The binder, a nanobody, covers a mostly helical surface of the bacterial CRISPR type III-B protein Cmr5, where tyrosines and hydrophobic side chains lie among arginines and other polar groups. Structures and outcomes alike are computed, and no experiment backs them.

Target sequence: MNVETKCAHYGSRIVDQAADRKKVETVTRNSLGVLREQGIFAFYLYLQYRSKEGGSLVWQQVKALWRDQEVGPLMSGGGNDRQQVIALTKDLNDLLLARQVAERALIYALYGLRAGG

Starting nanobody: EVKLVESGGGLVQPGGSLRLSCAASGGIVSRSIIGWYRQTPGKQRDLVADISSDGDINYGDSVKGRFTISRDNTKNTVYLQMNSLKPEDTAVYYCARIDLFDRVYAGSVKLYWGQGTQVTVSS

Co-folded model of the target and the binder:
């Protein structure tokens, strides 16, 4: 399953690149909650305004996942990140897949971060 | 209850200046961001500028270098100084507040909007 493998791959990159694993775990856990309860735009906002605490790392990996050709791509190179996130919300199929793959990657990241890595 | 009170809009000639104010009240949060968005008819609201309670600032590309956002945390008020105004800056400007909550096992985001104030740049 190429999509499942990609979710695991980008999730593991969050673990591997975390300078402060406790802070990145907290941001990853909290942003997953935002994603589940409030959707992709709120998730994006949370990560941007937590960028110094690991939010930028999490965002970069989720964005890379959404730009991966074997996942979609769900996101293309037009405009800034805010514009791209808004564009993603306009197609229901893309929106649903984007939420599912981001959630899966964050779950993989949390398991790796909690395992003491 | 969160309340946002906007002031400072109006009519100005190209090259002129305006200062917008947004007084925010209600709610104590670990992190809040207050800022300005603008909307022209038929288009989505675009970020103009925002500032966090920690002083982190973001600007939209079209206003960078011309607009300055600042925050007085003692009054919980955010100011937008708009210089070198152009006709394309004409829009309704909305104050927005973004509250970030960190619960034990989940985060949350709440977004509040002001009623908007008209800025018109015309000769």
């Amino acid at each position: 399953m190429n999509v499942e493998t990609k979710c695991a791959h980008y999730g593991s990159r969050i673990v591997d690149q975390a300078a402060d694993r406790k802070k990145v775990e907290t941001v990853t856990r909290n942003s997953l909650g935002v994603l589940r309860e409030q959707g992709i735009f709120a998730f994006y906002l949370y990560l941007q305004y937590r960028s110094k605490e690991g939010g930028s790392l999490v965002w970069q990996q989720v964005k890379a996942l959404w730009r991966d050709q074997e996942v979609g791509p769900l996101m293309s190179g037009g405009g800034n990140d805010r514009q791209q996130v808004i564009a993603l919300t306009k197609d229901l199929n893309d929106l649903l897949l984007a939420r599912q793959v981001a959630e899966r990657a964050l779950i993989y990241a949390l398991y790796g971060l909690r395992a003491g890595g | 209850e969160v309340k946002l009170v906007e002031s400072g809009g109006g009519l100005v000639q190209p090259g002129g200046s305006l200062r917008l104010s947004c007084a925010a009240s209600g709610g104590i949060v670990s992190r809040s961001i207050i800022g300005w968005y603008r909307q022209t008819p038929g288009k989505q609201r675009d970020l103009v500028a925002d500032i966090s309670s920690d002083g982190d600032i973001n600007y939209g590309d079209s206003v960078k270098g011309r607009f300055t956002i600042s925050r007085d945390n003692t009054k919980n008020t955010v100011y937008l100084q708009m210089n070198s105004l152009k006709p394309e800056d004409t829009a309704v400007y909305y104050c927005a507040r973004i509250d970030l909550f960190d619960r034990v096992y989940a985060g949350s985001v709440k977004l509040y909007w002001g009623q908007g104030t008209q800025v018109t740049v015309s000769s």

Residues are numbered sequentially along each chain, not by an antibody scheme.

## Isoleucine at 107

What does mutating glycine 107 to isoleucine do? This glycine, in the binder's CDR3 loop, shares a backbone-to-backbone hydrogen bond with target Asn30.

Prediction: Predicted affinity is lower, and no reliable binding pose emerges. The loop may need glycine's small size or backbone freedom.

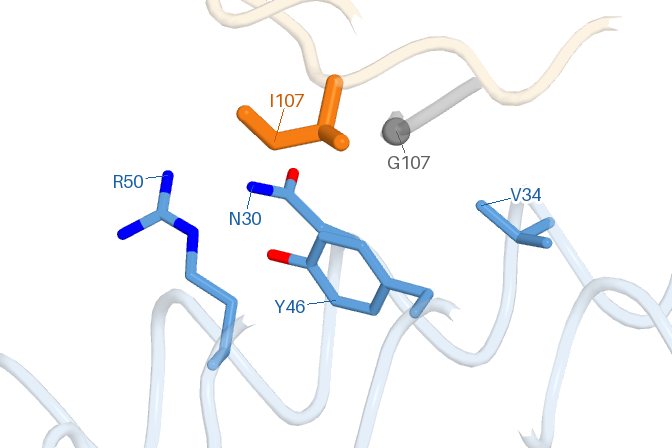
Glycine 107 to isoleucine, with the old residue gray, the new one orange, and target Asn30, Val34, Tyr46 and Arg50 blue. Throughout, dashed lines are the polar contacts of just the one model drawn; the text goes by what most predictions agree on, which may be fewer bonds.

## Tryptophan at 107

How about glycine 107 to tryptophan, putting an aromatic ring at the same link to target Asn30?

Prediction: The mutation is expected to hurt. The binder's placement is uncertain, plausibly because the ring crowds a close approach between backbones.

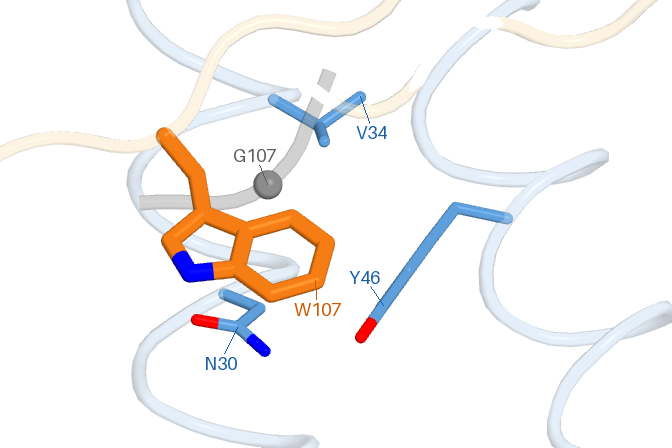
Glycine 107 to tryptophan, beside target Asn30, Val34 and Tyr46.

## Leucine at 102

What follows from changing aspartate 102 to leucine in CDR3? The aspartate hydrogen-bonds to target Asn30 and Tyr46 and forms a salt bridge with target Arg50.

Prediction: Predicted affinity decreases, with no dependable pose. Leucine is similar in size but cannot make those polar bonds, which probably explains the loss.

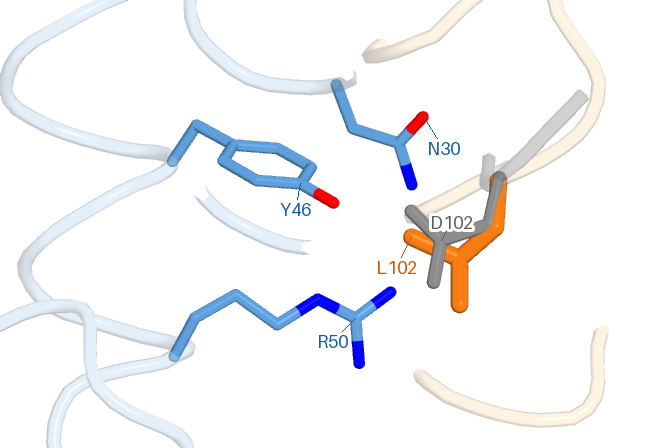
Aspartate 102 to leucine, overlaid on the earlier pose near target Asn30, Tyr46 and Arg50.

## Positions 32, 105 and 106

What if serine 32 to phenylalanine in CDR1 joins tyrosine 105 to glycine and alanine 106 to leucine in CDR3? The serine has no steady target contact. The tyrosine grazes target Arg29 and Asn30, and the alanine grazes target Asn30 and Gly33.

Prediction: The predicted effect is negative, and the binder cannot be placed reliably. Such light contacts do not explain the result.

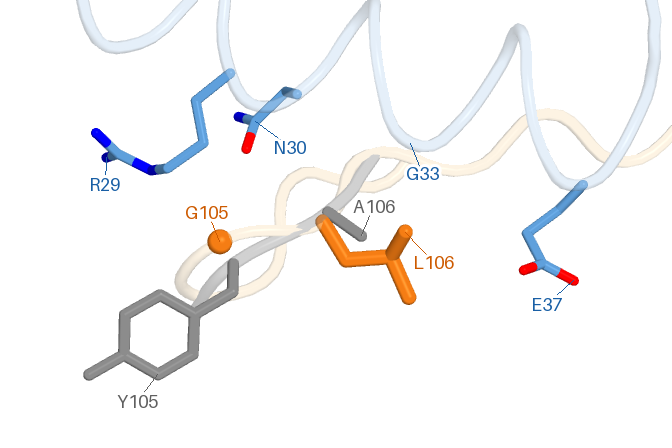
Alanine 106 to leucine and tyrosine 105 to glycine, with target Arg29, Asn30, Gly33 and Glu37.

## Lysine at 107

Does glycine 107 to lysine, adding a flexible, charged chain, suit the backbone contact with target Asn30?

Prediction: Predicted affinity is lower and the pose unresolved, so the starting design remains the current lead. Three unlike replacements have now lost, suggesting that glycine itself matters.

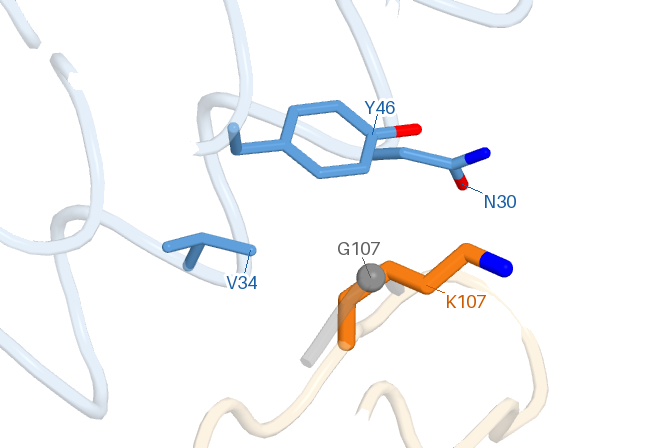
Glycine 107 to lysine, near target Asn30, Val34 and Tyr46.

## Positions 53, 100 and 108

What comes of combining serine 53 to asparagine, leucine 100 to valine and serine 108 to isoleucine? Ser53 in CDR2 has no steady partner. In CDR3, Leu100 rests against target Tyr46, Tyr49 and Arg50, and Ser108 hydrogen-bonds to target Gln38.

Prediction: Predicted affinity is much higher, and this candidate becomes the current lead. Val100 keeps both tyrosine contacts, Ile108 only brushes target Val34 and Gln38, and Asn53 stays unengaged. Binder Asp50 gains a salt bridge to target Arg82 and binder Tyr59 a backbone hydrogen bond to target Asn80, while binder Arg31 loses its salt bridge to target Glu53. The nanobody may have shifted its seat, though no single mutation can take the credit.

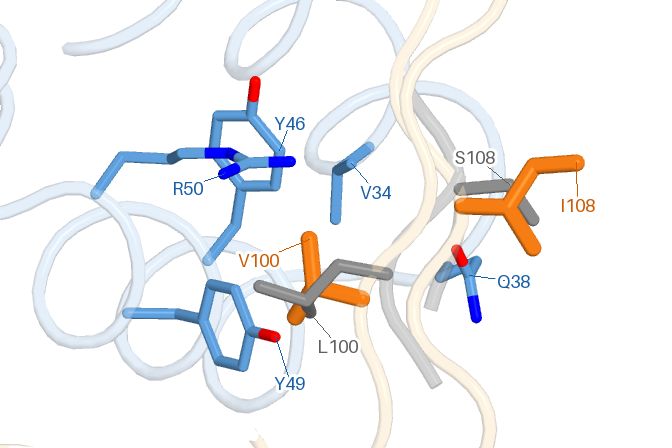
Leucine 100 to valine and serine 108 to isoleucine, with target Val34, Gln38, Tyr46, Tyr49 and Arg50.

## Positions 33 and 58

How do isoleucine 33 to asparagine and asparagine 58 to aspartate fare together? Ile33 in CDR1 lies against target Tyr49, while Asn58 in CDR2 skims target Asn80 and Arg82.

Prediction: The pair is expected to help, and both are kept. Asn33 still meets target Tyr49, and Asp58 has no steady contact in this model. Binder Asn53 gains a hydrogen bond to that tyrosine and binder Tyr37 settles against target Arg82, perhaps outweighing a lost salt bridge from binder Arg103 to target Glu37.

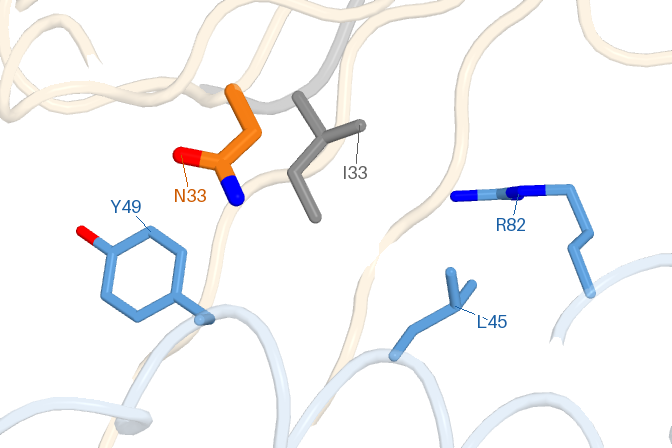
Isoleucine 33 to asparagine, with target Leu45, Tyr49 and Arg82.

## Glycine at 33

What happens on mutating asparagine 33 to glycine, removing the side chain that leans on target Tyr49?

Prediction: Predicted affinity increases sharply, making this the current lead. Gly33 hardly reaches the tyrosine, which loses its hydrogen bonds to binder Arg31 and Asn53. In the binder's framework, however, Tyr37 moves its packing from target Arg82 to Phe41, Gln44 hydrogen-bonds to target Thr89, and Asp46 to target Gln83. Less bulk in CDR1 may let the framework sit closer.

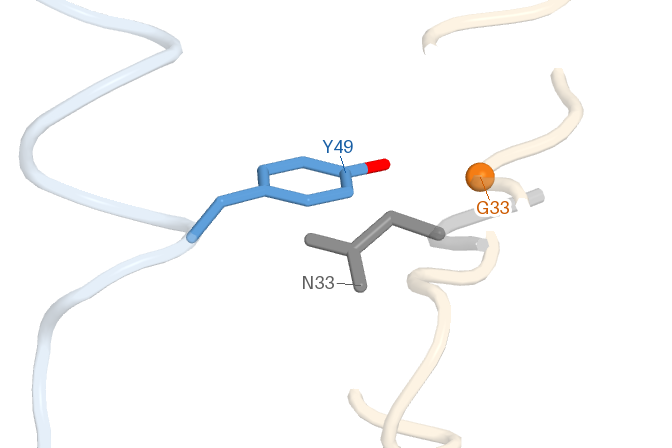
Asparagine 33 to glycine, next to target Tyr49.

## Threonine at 102

Can aspartate 102 to threonine, a polar but neutral replacement, serve the site formed by target Asn30, Tyr46 and Arg50?

Prediction: The predicted effect is strongly negative. Threonine hydrogen-bonds to target Tyr46 and Arg50, but the salt bridge and the Asn30 bond disappear, as does binder Val104's backbone bond to target Arg29. Together with leucine's result, this suggests the carboxylate is important.

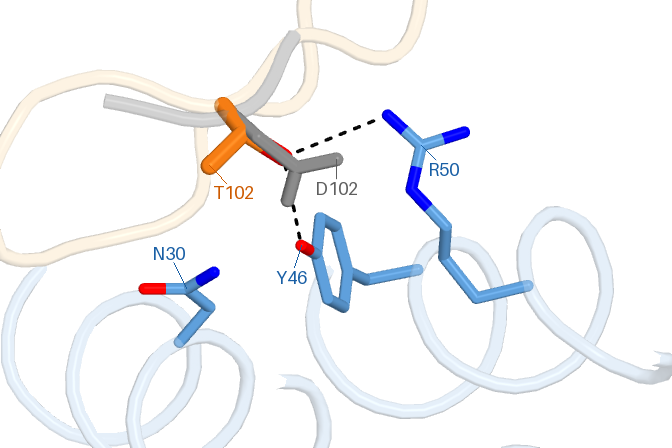
Aspartate 102 to threonine, among target Asn30, Tyr46 and Arg50.

## Histidine at 106

What is the effect of alanine 106 to histidine? In the current lead, this CDR3 alanine makes a backbone hydrogen bond to target Asn30.

Prediction: Predicted affinity is essentially unchanged, and alanine stays. Histidine keeps the bond, presumably because it does not depend on this side chain.

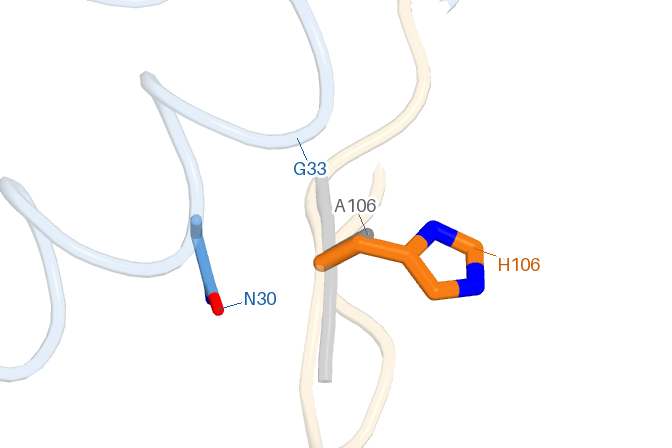
Alanine 106 to histidine, beside target Asn30 and Gly33.

## Positions 50, 54 and 109

Where do aspartate 50 to arginine, aspartate 54 to threonine and valine 109 to threonine take the design? In CDR2, Asp50 pairs with target Arg82 and Asp54 grazes target Lys52. Val109 in CDR3 nestles against target Ala42, Leu45 and Tyr46, with a backbone bond to target Gln38.

Prediction: Predicted affinity decreases steeply, leaving no trustworthy pose. Repulsion between arginines and a hydroxyl in a hydrophobic patch are both possible causes.

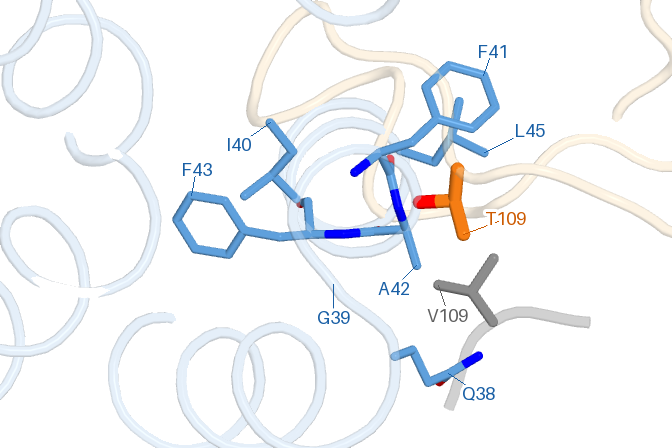
Valine 109 to threonine, overlaid on the earlier pose near target Gln38, Phe41, Ala42 and Leu45.

## Positions 33, 98 and 107

What about glycine 33 to phenylalanine, isoleucine 98 to valine and glycine 107 to valine? Gly33 brushes target Tyr49, Ile98 in CDR3 contacts target Leu45 and Tyr49, and Gly107 bonds to the backbone of target Asn30.

Prediction: The trio is expected to hurt considerably. Phe33 touches target Gln48 and Tyr49, while Val98 keeps only target Leu45. Val107 trades the backbone bond for packing against target Asn30, Val34 and Tyr46. Some framework contacts with target Gln83 and Ile86 vanish, so the added bulk may prop the binder away.

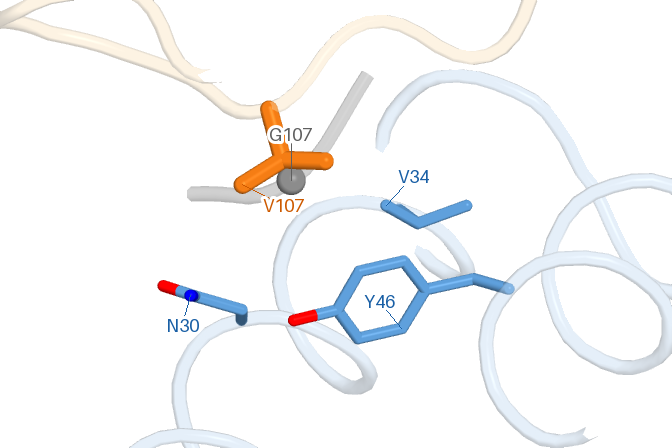
Glycine 107 to valine, with target Asn30, Val34 and Tyr46.

## Serine at 58

How does the binder respond to aspartate 58 to serine? In the current lead, this aspartate hydrogen-bonds to target Asn80 and forms a salt bridge with target Arg82.

Prediction: Predicted affinity is far lower. Serine finds no steady partner, binder Tyr37 leaves target Phe41, and binder Gln44 loses target Thr89 and Lys90. The aspartate appears to anchor this side of the interface.

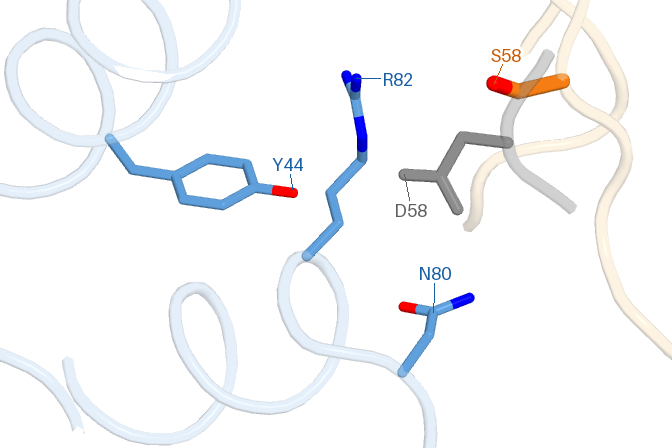
Aspartate 58 to serine, near target Tyr44, Asn80 and Arg82.

## Positions 50, 107 and 109

What results from aspartate 50 to tyrosine, glycine 107 to serine and valine 109 to methionine? On the target, the original residues engage Arg82, the Asn30 backbone and the patch around Ala42, respectively.

Prediction: The predicted effect is heavily negative, and no convincing pose is found. Lost charge pairing or crowding in CDR3 could be responsible.

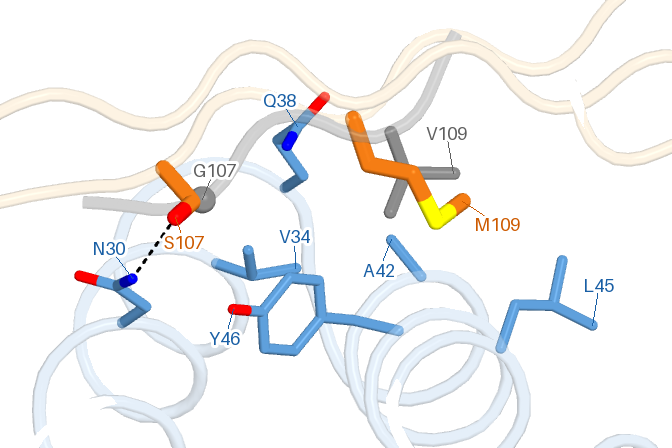
Valine 109 to methionine and glycine 107 to serine, with target Asn30, Val34, Gln38, Ala42, Leu45 and Tyr46.

## Positions 102 and 108

What do aspartate 102 to glycine and isoleucine 108 to alanine do to CDR3? The aspartate links target Asn30, Tyr46 and Arg50, while the isoleucine skims target Val34 and Gln38.

Prediction: Predicted affinity decreases greatly, and the binder's position is uncertain. Losing the carboxylate is the likelier cause, given the single mutations at 102.

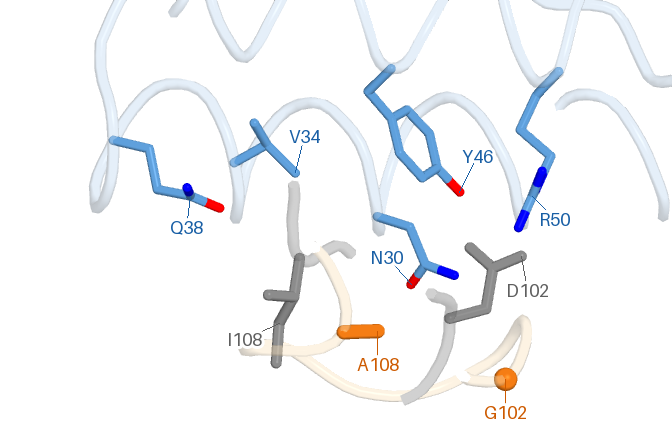
Aspartate 102 to glycine and isoleucine 108 to alanine, overlaid on the earlier pose with target Asn30, Val34, Gln38, Tyr46 and Arg50.

## Glutamate at 50

How does aspartate 50 to glutamate fare, lengthening the acid that pairs with target Arg82?

Prediction: It is expected to hurt substantially. Glutamate keeps the salt bridge and adds a hydrogen bond to target Tyr49, but binder Tyr37 loses target Phe41, and binder Gln44 loses its packing against target Ile86 and its bond to target Thr89. The extra length may displace the framework.

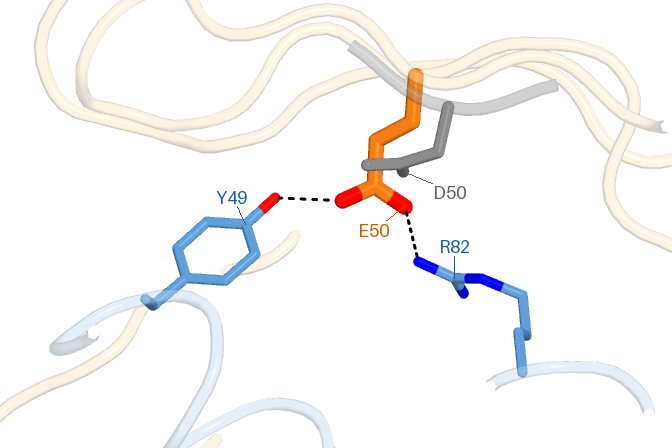
Aspartate 50 to glutamate, with target Tyr49 and Arg82.

## What Cmr5 wants from a binder

The best design is the candidate that introduces glycine at 33, with predicted affinity far higher than at the start. Its changed residues are Gly33, Asn53, Asp58, Val100 and Ile108.

Final sequence: EVKLVESGGGLVQPGGSLRLSCAASGGIVSRSGIGWYRQTPGKQRDLVADISNDGDIDYGDSVKGRFTISRDNTKNTVYLQMNSLKPEDTAVYYCARIDVFDRVYAGIVKLYWGQGTQVTVSS

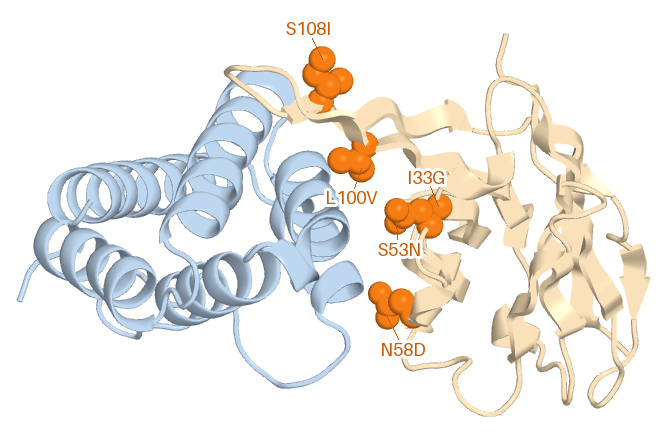
The final complex, with the target pale blue, the binder pale orange and side chains that differ from the start as orange spheres.

The predictions favor aspartates facing the target's arginines: binder Asp102 at Arg50, and binder Asp50 and Asp58 at Arg82. They also favor compact hydrophobic residues, binder Ile98, Val100 and Val109, over target Ala42, Leu45, Tyr46 and Tyr49, although these positions change only in combinations. Glycine is preferred at binder position 107, where the backbones meet, and at 33, where it seems to let framework Tyr37, Gln44 and Asp46 engage the target.

The changes to avoid, by these predictions, are neutralizing binder position 58 or 102, lengthening the acid at 50, and adding bulk at either glycine. A new local contact is not expected to help if it costs the framework its hold.